Biochemist: The target is the RQC P-site tRNA stabilizing factor from Eubacteriales: MRLDKYLKISRLIKRRTVANDACDAGRVSVNGKPAKAHTAVSVGDVIRIAFGNNTVKVRVTEVKETMKKDEAREMYEVLTDEVEDHEEKTD

The starting nanobody, numbered sequentially along its chain, is: EVQLVESGGGLVQPGGSLTLSCAASGFSVDEAITAWYRQAPGKKRELVAFIIGDLAPYYMDSVKGRFTISRDNAKNSVYLQMNSLRAEDTAVYYCAAFDIVSYKMSWGQGTLVTVSS

Predicted starting complex, target first:
């Protein structure tokens, strides 16, 4: 599934045009790599959305075209916004 | 113009409760990441809780189960319900909003919460 469509269907970003623009502005990454609106999203992927000094991290748990908005919360698992970063574990 | 106005801070005893309010204007709270931050004397400002889209809200570990962030789109407002308050929760609390596209963070002036016997 396209990243911009996933963000909208999962309701992480309410409107698809805003999701597309956020990707184009470099605000969203998938598995630690800056992602484009067309980037494919699969179960197990980690999506990061940057804001200020922090990020929202979610792990994708389901990828489907949802018909119900209450099911959108089941598409992901919110991860800790984490600063225990790659610097201490580069080895 | 974007404005955020916090209210509801005050002096409360340990174990007590307070509700903080943040009235927003110039943007819709459901279109932004909305958050509460706090800054205790001599410490860095830290993220307390946030809402993005329709996600379940995020909380820092030390406030999980005690604090609840909520959003009222009709009033264009964000709230922080604080229960079981502890002395370590003493801080100036800031409402913040982040526009994902423009990457701009907007801040309120803060409201002081003092938890003391």
């Amino acid at each position: 599934m396209r990243l911009d469509k996933y963000l909208k269907i999962s309701r992480l970003i309410k409107r698809r045009t805003v999701a597309n623009d956020a990707c184009d502005a470099g605000r969203v990454s998938v598995n630690g790599k800056p992602a484009k609106a067309h980037t494919a999203v699969s179960v197990g992927d980690v999506i990061r959305i940057a804001f200020g000094n922090n990020t929202v991290k979610v792990r994708v748990t389901e990828v489907k075209e949802t018909m119900k908005k209450d099911e959108a919360r089941e598409m992901y698992e919110v991860l800790t916004d984490e600063v225990e970063d790659h610097e201490e574990k580069t080895d | 113009e974007v404005q955020l106005v916090e209210s509801g801070g005050g002096l409360v005893q340990p174990g007590g409760s307070l509700t903080l309010s943040c009235a927003a204007s110039g943007f819709s709270v459901d279109e932004a990441i909305t958050a509460w931050y706090r800054q205790a004397p001599g410490k860095k400002r830290e993220l307390v809780a946030f809402i993005i889209g329709d996600l379940a809200p995020y909380y820092m570990d030390s406030v999980k189960g005690r604090f609840t962030i909520s959003r009222d789109n009709a009033k264009n407002s964000v709230y922080l319900q604080m229960n079981s308050l502890r002395a370590e929760d003493t801080a100036v609390y800031y409402c913040a909003a982040f526009d994902i596209v423009s990457y701009k963070m907007s801040w309120g002036q803060g409201t002081l919460v003092t938890v003391s016997s």

Structural biologist: Every structure and outcome here comes from a model's prediction rather than from an experiment.

Biochemist: What does L55H do in the binder's CDR2?

Structural biologist: L55 rests against target L12, Y76 and V78. With histidine, predicted affinity is essentially unchanged, so the starting design remains the parent sequence. H55 only grazes target R73, Y76 and V78, while binder I52 gains contact with target L12, which may offset the lost packing.

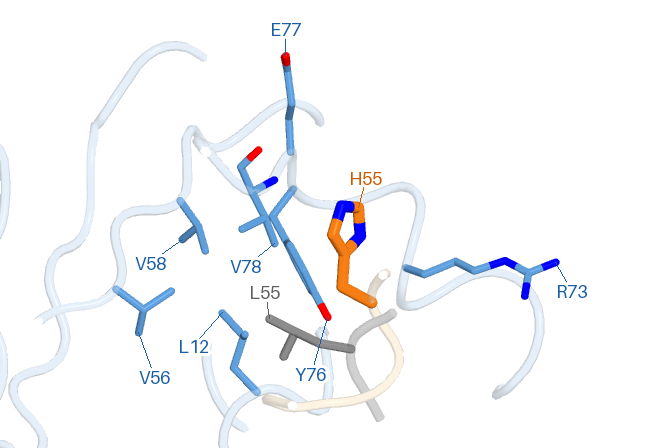
Binder replacement L55H near target L12, R73, Y76 and V78, with the old side chain gray, the new one orange and target residues blue. Only one of the repeated predictions is pictured each time, with dashes for its possible hydrogen bonds; the text goes by what most predictions agree on, which may be fewer bonds.

Biochemist: What about P57I in CDR2 together with I100L in CDR3?

Structural biologist: P57 has no steady target partner, while I100 lies against target I13, A22 and R27, its backbone hydrogen bonding to R27. Predicted binding is far stronger, and this becomes the parent sequence. Both new residues make only light contact, I57 with target V78 and L100 with target I13, V18 and I49. However, the pose shifts, bringing binder E31 against target K14 and R15, and binder I33 against target V56. That reseating may explain the gain, which cannot be assigned to either replacement alone.

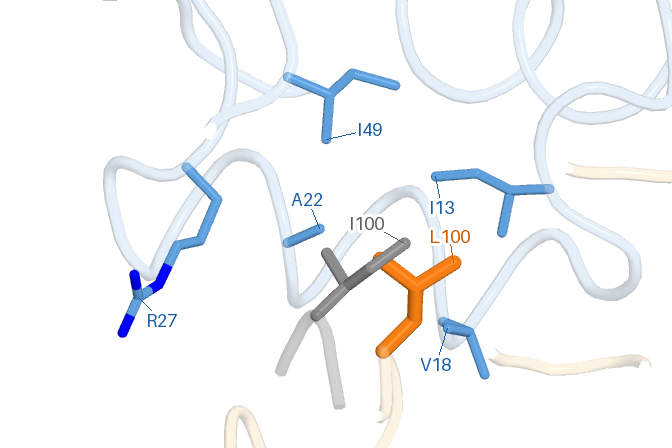
Binder replacement I100L with target I13, V18, A22, R27 and I49.

Biochemist: How does G53A in CDR2 fare?

Structural biologist: G53 forms a main-chain hydrogen bond with the backbone of target L12. Alanine is predicted to impair binding severely, and is not kept. That bond disappears, A53 merely brushes target R11, and binder D54 loses its backbone bond and packing with R11. The close approach of the chains probably depends on glycine's small size or flexibility.

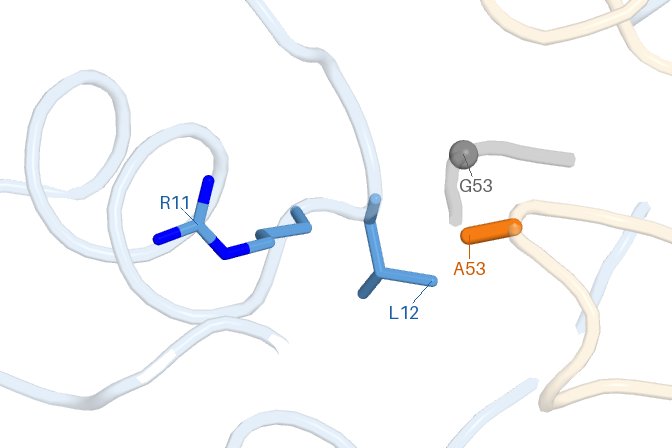
Binder replacement G53A beside target R11 and L12.

Biochemist: And L55H on the current parent sequence?

Structural biologist: In this pose, L55 leans on target R73 and hydrogen bonds to it through the backbone. Predicted affinity increases, so H55 is carried forward. It sits against the target helix at A72 and R73 and hydrogen bonds to R73 and the K69 backbone, while the backbone of binder A56 gains a bond to target Y76. The same replacement now meets a more polar patch, which plausibly suits a flat, polar ring.

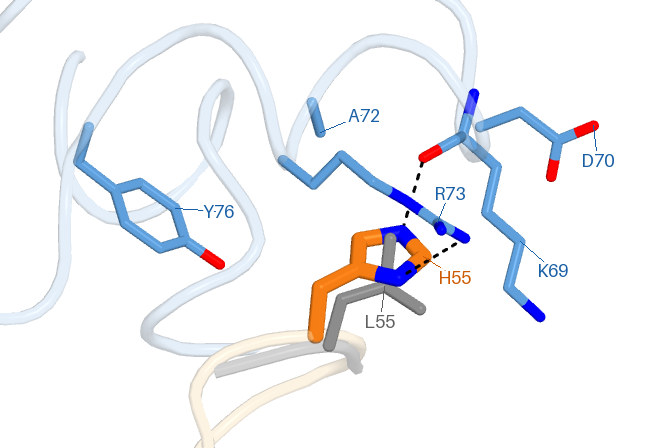
Binder replacement L55H with target K69, A72, R73 and Y76.

Biochemist: What happens when F50Q and A56N are combined in CDR2?

Structural biologist: F50 covers target F51 and V56, and A56 meets target Y76 through packing and its backbone bond. The design is far inferior by the score, so the parent sequence stays. The variant cannot be placed reliably on the target, leaving its contacts unknown. Polar amides may be poor partners for these hydrophobic surfaces, but either replacement could be responsible.

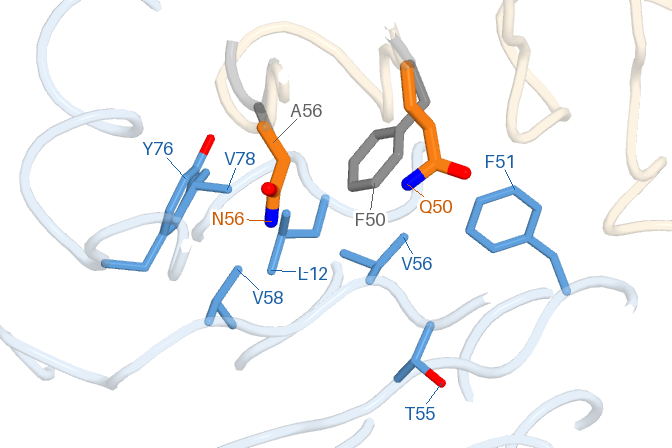
Binder replacements F50Q and A56N, overlaid on the parent's pose, near target F51, V56 and Y76.

Biochemist: How does H55F compare?

Structural biologist: H55 has its packing with target A72 and R73 and its hydrogen bonds to K69 and R73. Predicted binding is about the same, and histidine stays. F55 lies against all of those residues without hydrogen bonding, which suggests that ring packing can substitute for the polar interactions.

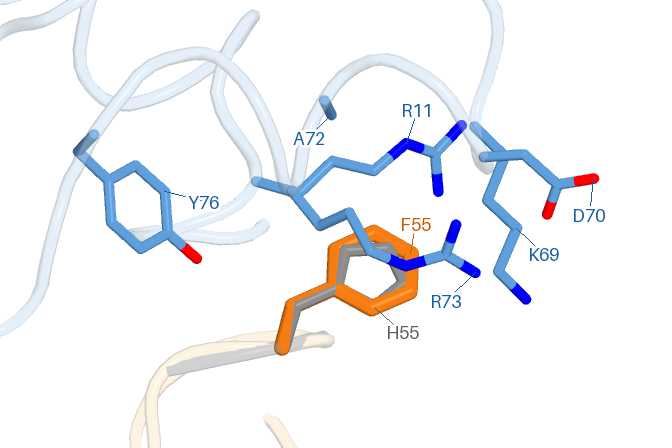
Binder replacement H55F beside target K69, A72 and R73.

Biochemist: What does I57V do?

Structural biologist: I57 only skims target V78. Predicted affinity holds roughly level, and the parent sequence keeps isoleucine. Valine makes the same glancing contact, so the extra carbon seems to matter little at this edge of the interface.

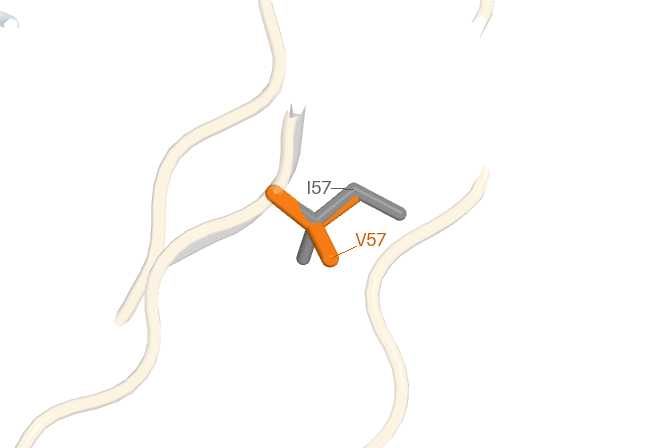
Binder replacement I57V, with no target residue near enough to be drawn.

Biochemist: What about I33Y in CDR1?

Structural biologist: I33 nestles against F51 and V56 on the target's strands. Predicted affinity decreases sharply, so isoleucine stays. Y33 retains target F51, trades V56 for L12 and hydrogen bonds to the L12 backbone. Other contacts appear too, but binder E31 loses its packing with target K14 and R15, and binder L47 leaves target N54. The larger ring probably disturbs the surrounding fit by more than its new contacts repay.

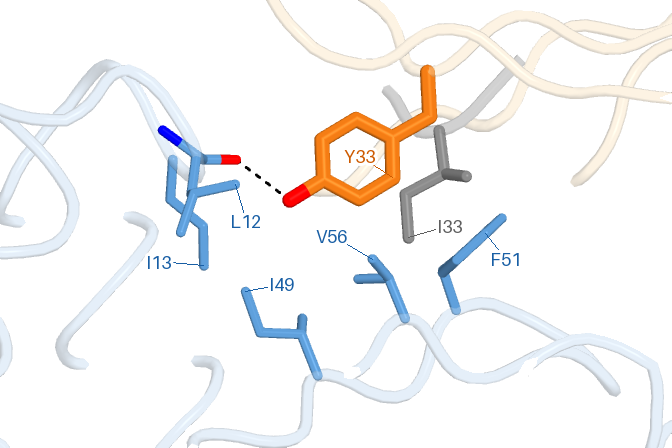
Binder replacement I33Y with target L12, F51 and V56.

Biochemist: How do F98T and L100Y fare together in CDR3?

Structural biologist: F98 rests on target R27 and F51, and L100 lightly touches target I13, V18 and I49. Predicted binding is much weaker, and neither is kept. T98 retains only F51, while Y100 presses against I13 and V18. Elsewhere, binder I33 and I52 lose target V56 and L12 respectively, and binder H55 loses its bond to target R73. Removing one ring and adding another may unsettle the interface, though their effects cannot be separated.

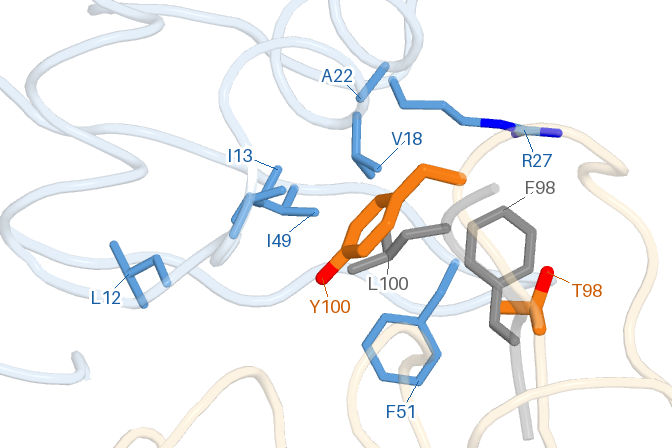
Binder replacements F98T and L100Y with target I13, V18, R27 and F51.

Biochemist: And H55G?

Structural biologist: H55 engages the target helix at K69, A72 and R73. Glycine is predicted to impair binding, so histidine remains. G55 offers just a backbone hydrogen bond to target R73, and binder A56 loses its bond to target Y76. Taken with the leucine and phenylalanine designs, this suggests that a ring here helps seat the loop.

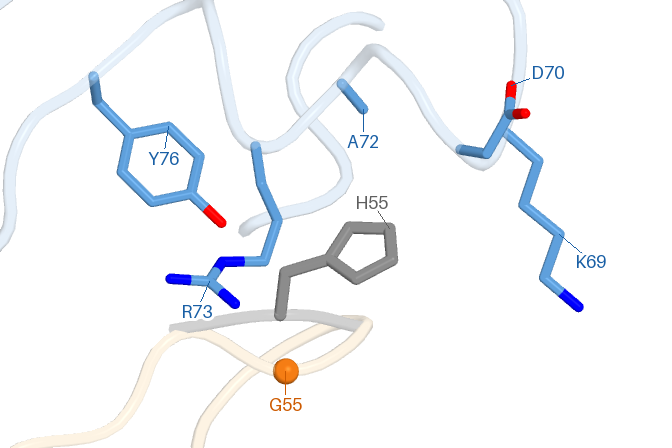
Binder replacement H55G near target K69, A72, R73 and Y76.

Biochemist: What comes of Y58S in CDR2 with Y103R in CDR3?

Structural biologist: Y58 grazes target T80. Y103 lies across target A22, A25 and R27 and hydrogen bonds to the backbone of D21 and A22. By the score, the pair is far inferior, and the parent sequence stands. S58 makes faint contacts with target V78, L79 and T80. R103 still meets A25 and R27, but puts its positive charge beside that target arginine. Repulsion is a plausible cause, although the serine may also contribute.

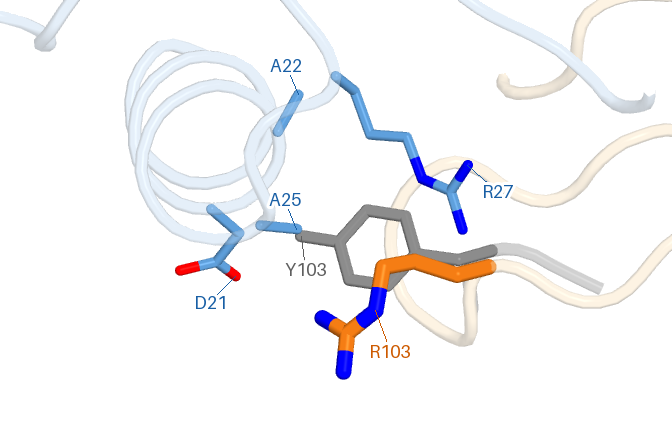
Binder replacement Y103R with target D21, A22, A25 and R27.

Biochemist: What does Y103L do?

Structural biologist: It removes the same tyrosine, with its bonds to target D21 and A22 and its reach to A25 and R27. Predicted binding is stronger, making this the parent sequence. L103 contacts only target A22. Meanwhile, binder L100 settles against target I13 and binder D54 gains a salt bridge to target K14, although binder E31 loses packing and binder R71 comes near the like charge of K14. The local contacts do not explain the gain; perhaps a smaller, neutral side chain lets other residues fit better.

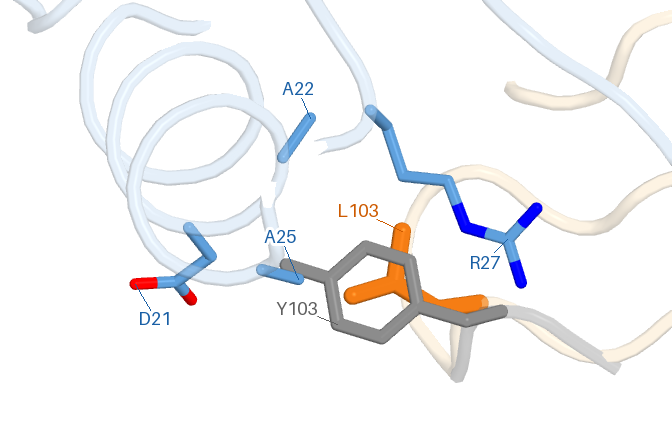
Binder replacement Y103L with target D21, A22, A25 and R27.

Biochemist: How about Y58W?

Structural biologist: Y58 now rests on target T80. The design is about equal by the score, so tyrosine stays. W58 spreads over target V78, T80 and V83, but covering more of this peripheral surface apparently adds little.

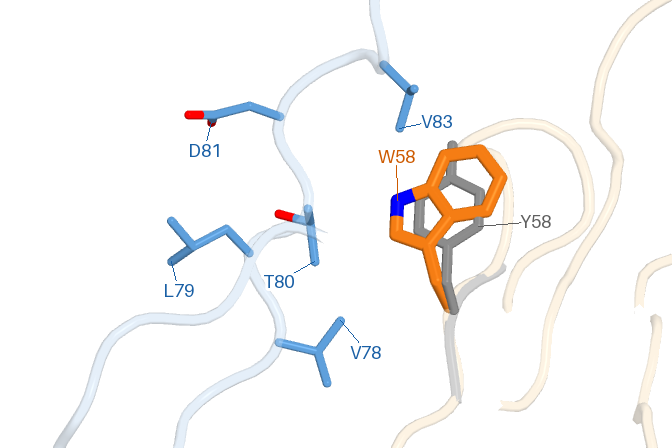
Binder replacement Y58W beside target V78, T80 and V83.

Biochemist: What does H55F do in this background?

Structural biologist: H55 still lies against target A72 and R73, hydrogen bonding to K69 and R73. Predicted affinity hardly moves, and histidine is retained. F55 contacts target R11, K69, A72 and R73. Binder G53 regains its backbone bond to target L12, while binder D54 loses its salt bridge to target K14. These exchanges may balance, and either ring appears acceptable.

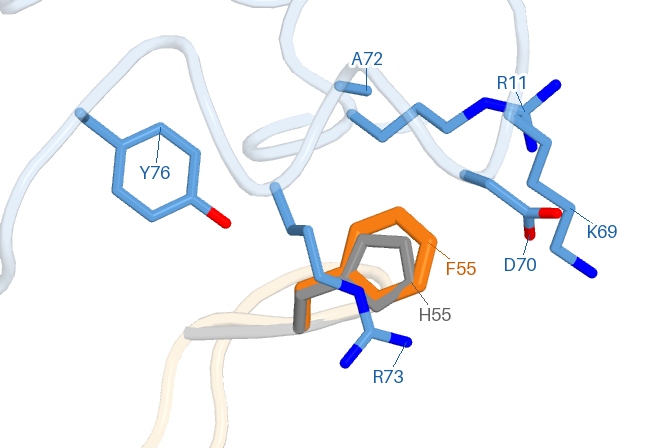
Binder replacement H55F with target R11, K69, A72 and R73.

Biochemist: And L100V?

Structural biologist: L100 sits against target I13. There is a large decrease in predicted affinity, so leucine stays. V100 contacts target A22 instead, binder I33 loses target V56, and binder framework residues Y37 and L47 lose their packing with target N54. Valine is shorter and branches nearer the backbone, which may change how the whole binder sits. The original isoleucine shares that branching, hinting that leucine's shape matters.

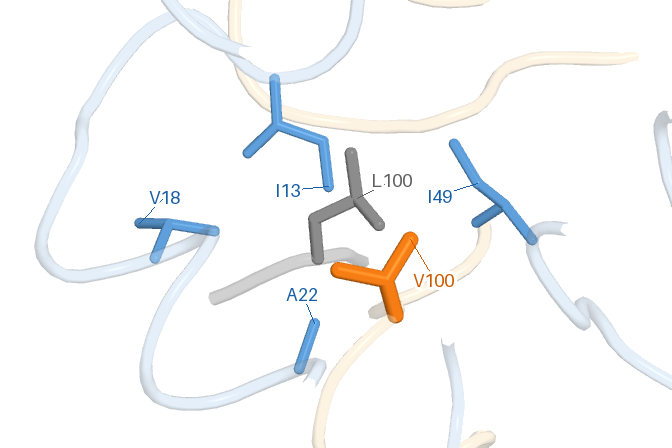
Binder replacement L100V among target I13, V18, A22 and I49.

Biochemist: What happens with G53F?

Structural biologist: G53 is in light contact with target R11 and L12. Predicted binding becomes far weaker, and glycine is kept. F53 stretches along the target loop from R11 to K14, but binder D54 loses its backbone bond to R11 and its salt bridge to K14, and binder H55 loses its bond to target K69. As with alanine, a side chain here seems to disrupt the backbone pairing.

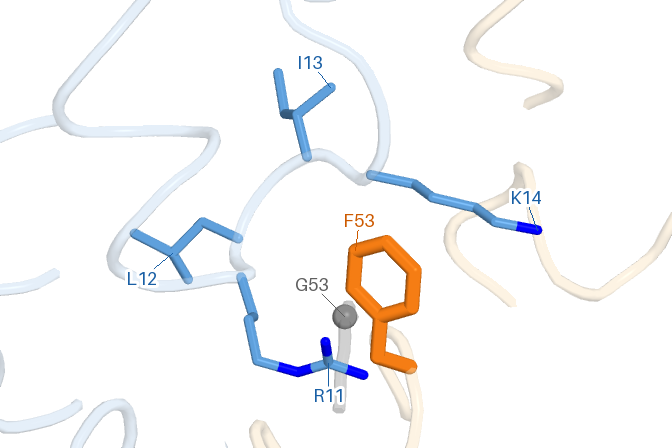
Binder replacement G53F beside target R11, L12, I13 and K14.

Biochemist: How does A56V fare?

Structural biologist: A56 tucks against target Y76 and hydrogen bonds to it through the backbone. Valine is predicted to impair binding greatly, so alanine stays. The new side chain reaches target L12, Y76 and V78, but the backbone bond is gone, and binder Y37 and Y58 lose packing with target N54 and T80 respectively. The added bulk probably wedges apart a close fit.

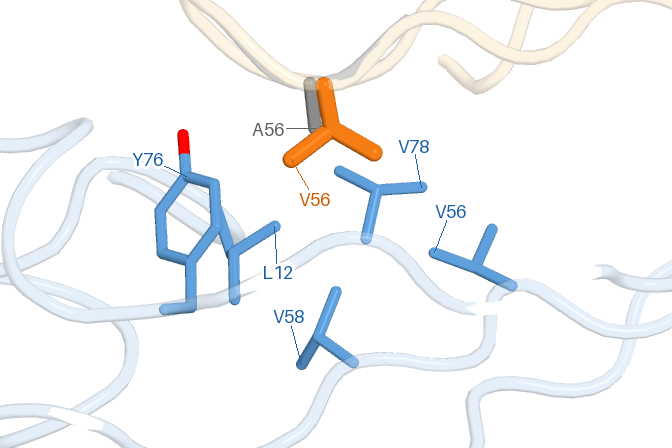
Binder replacement A56V with target L12, Y76 and V78.

Biochemist: Which design is best overall?

Structural biologist: The one carrying L55H, P57I, I100L and Y103L is far superior to the start by the score, and its interface is predicted with confidence. Its sequence is: EVQLVESGGGLVQPGGSLTLSCAASGFSVDEAITAWYRQAPGKKRELVAFIIGDHAIYYMDSVKGRFTISRDNAKNSVYLQMNSLRAEDTAVYYCAAFDLVSLKMSWGQGTLVTVSS

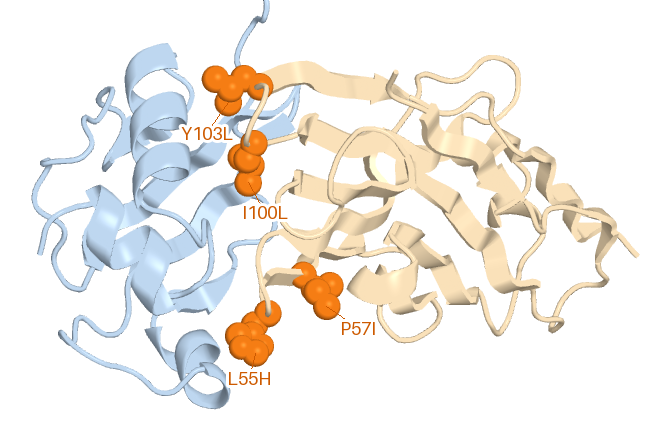
The final complex, with the target pale blue, the binder pale orange and side chains that differ from the start as orange spheres.

Biochemist: So what does this target want from a binder?

Structural biologist: The predictions favor a hydrophobic center, with binder I33, F50, I52, F98 and M105 gathered around target F51 and V56, and binder Y37 and L47 meeting target N54. Beside it, the binder's acidic D30, E31 and D54 pair with the target's basic loop at R11, K14 and R15, although no replacement tests those acids.

In CDR2, they favor glycine at 53 and alanine at 56, apparently to preserve backbone hydrogen bonds, and a ring such as histidine or phenylalanine at 55. Positions 57 and 58 tolerate similar side chains. In CDR3, they favor leucine at both 100 and 103, facing target I13 and A22.

They disfavor extra bulk at binder positions 33, 53 and 56, even when it adds contacts, and valine at 100. With less certainty, since those replacements come in pairs, they also argue against swapping binder F50 or F98 for polar residues, or placing a positive charge beside target R27.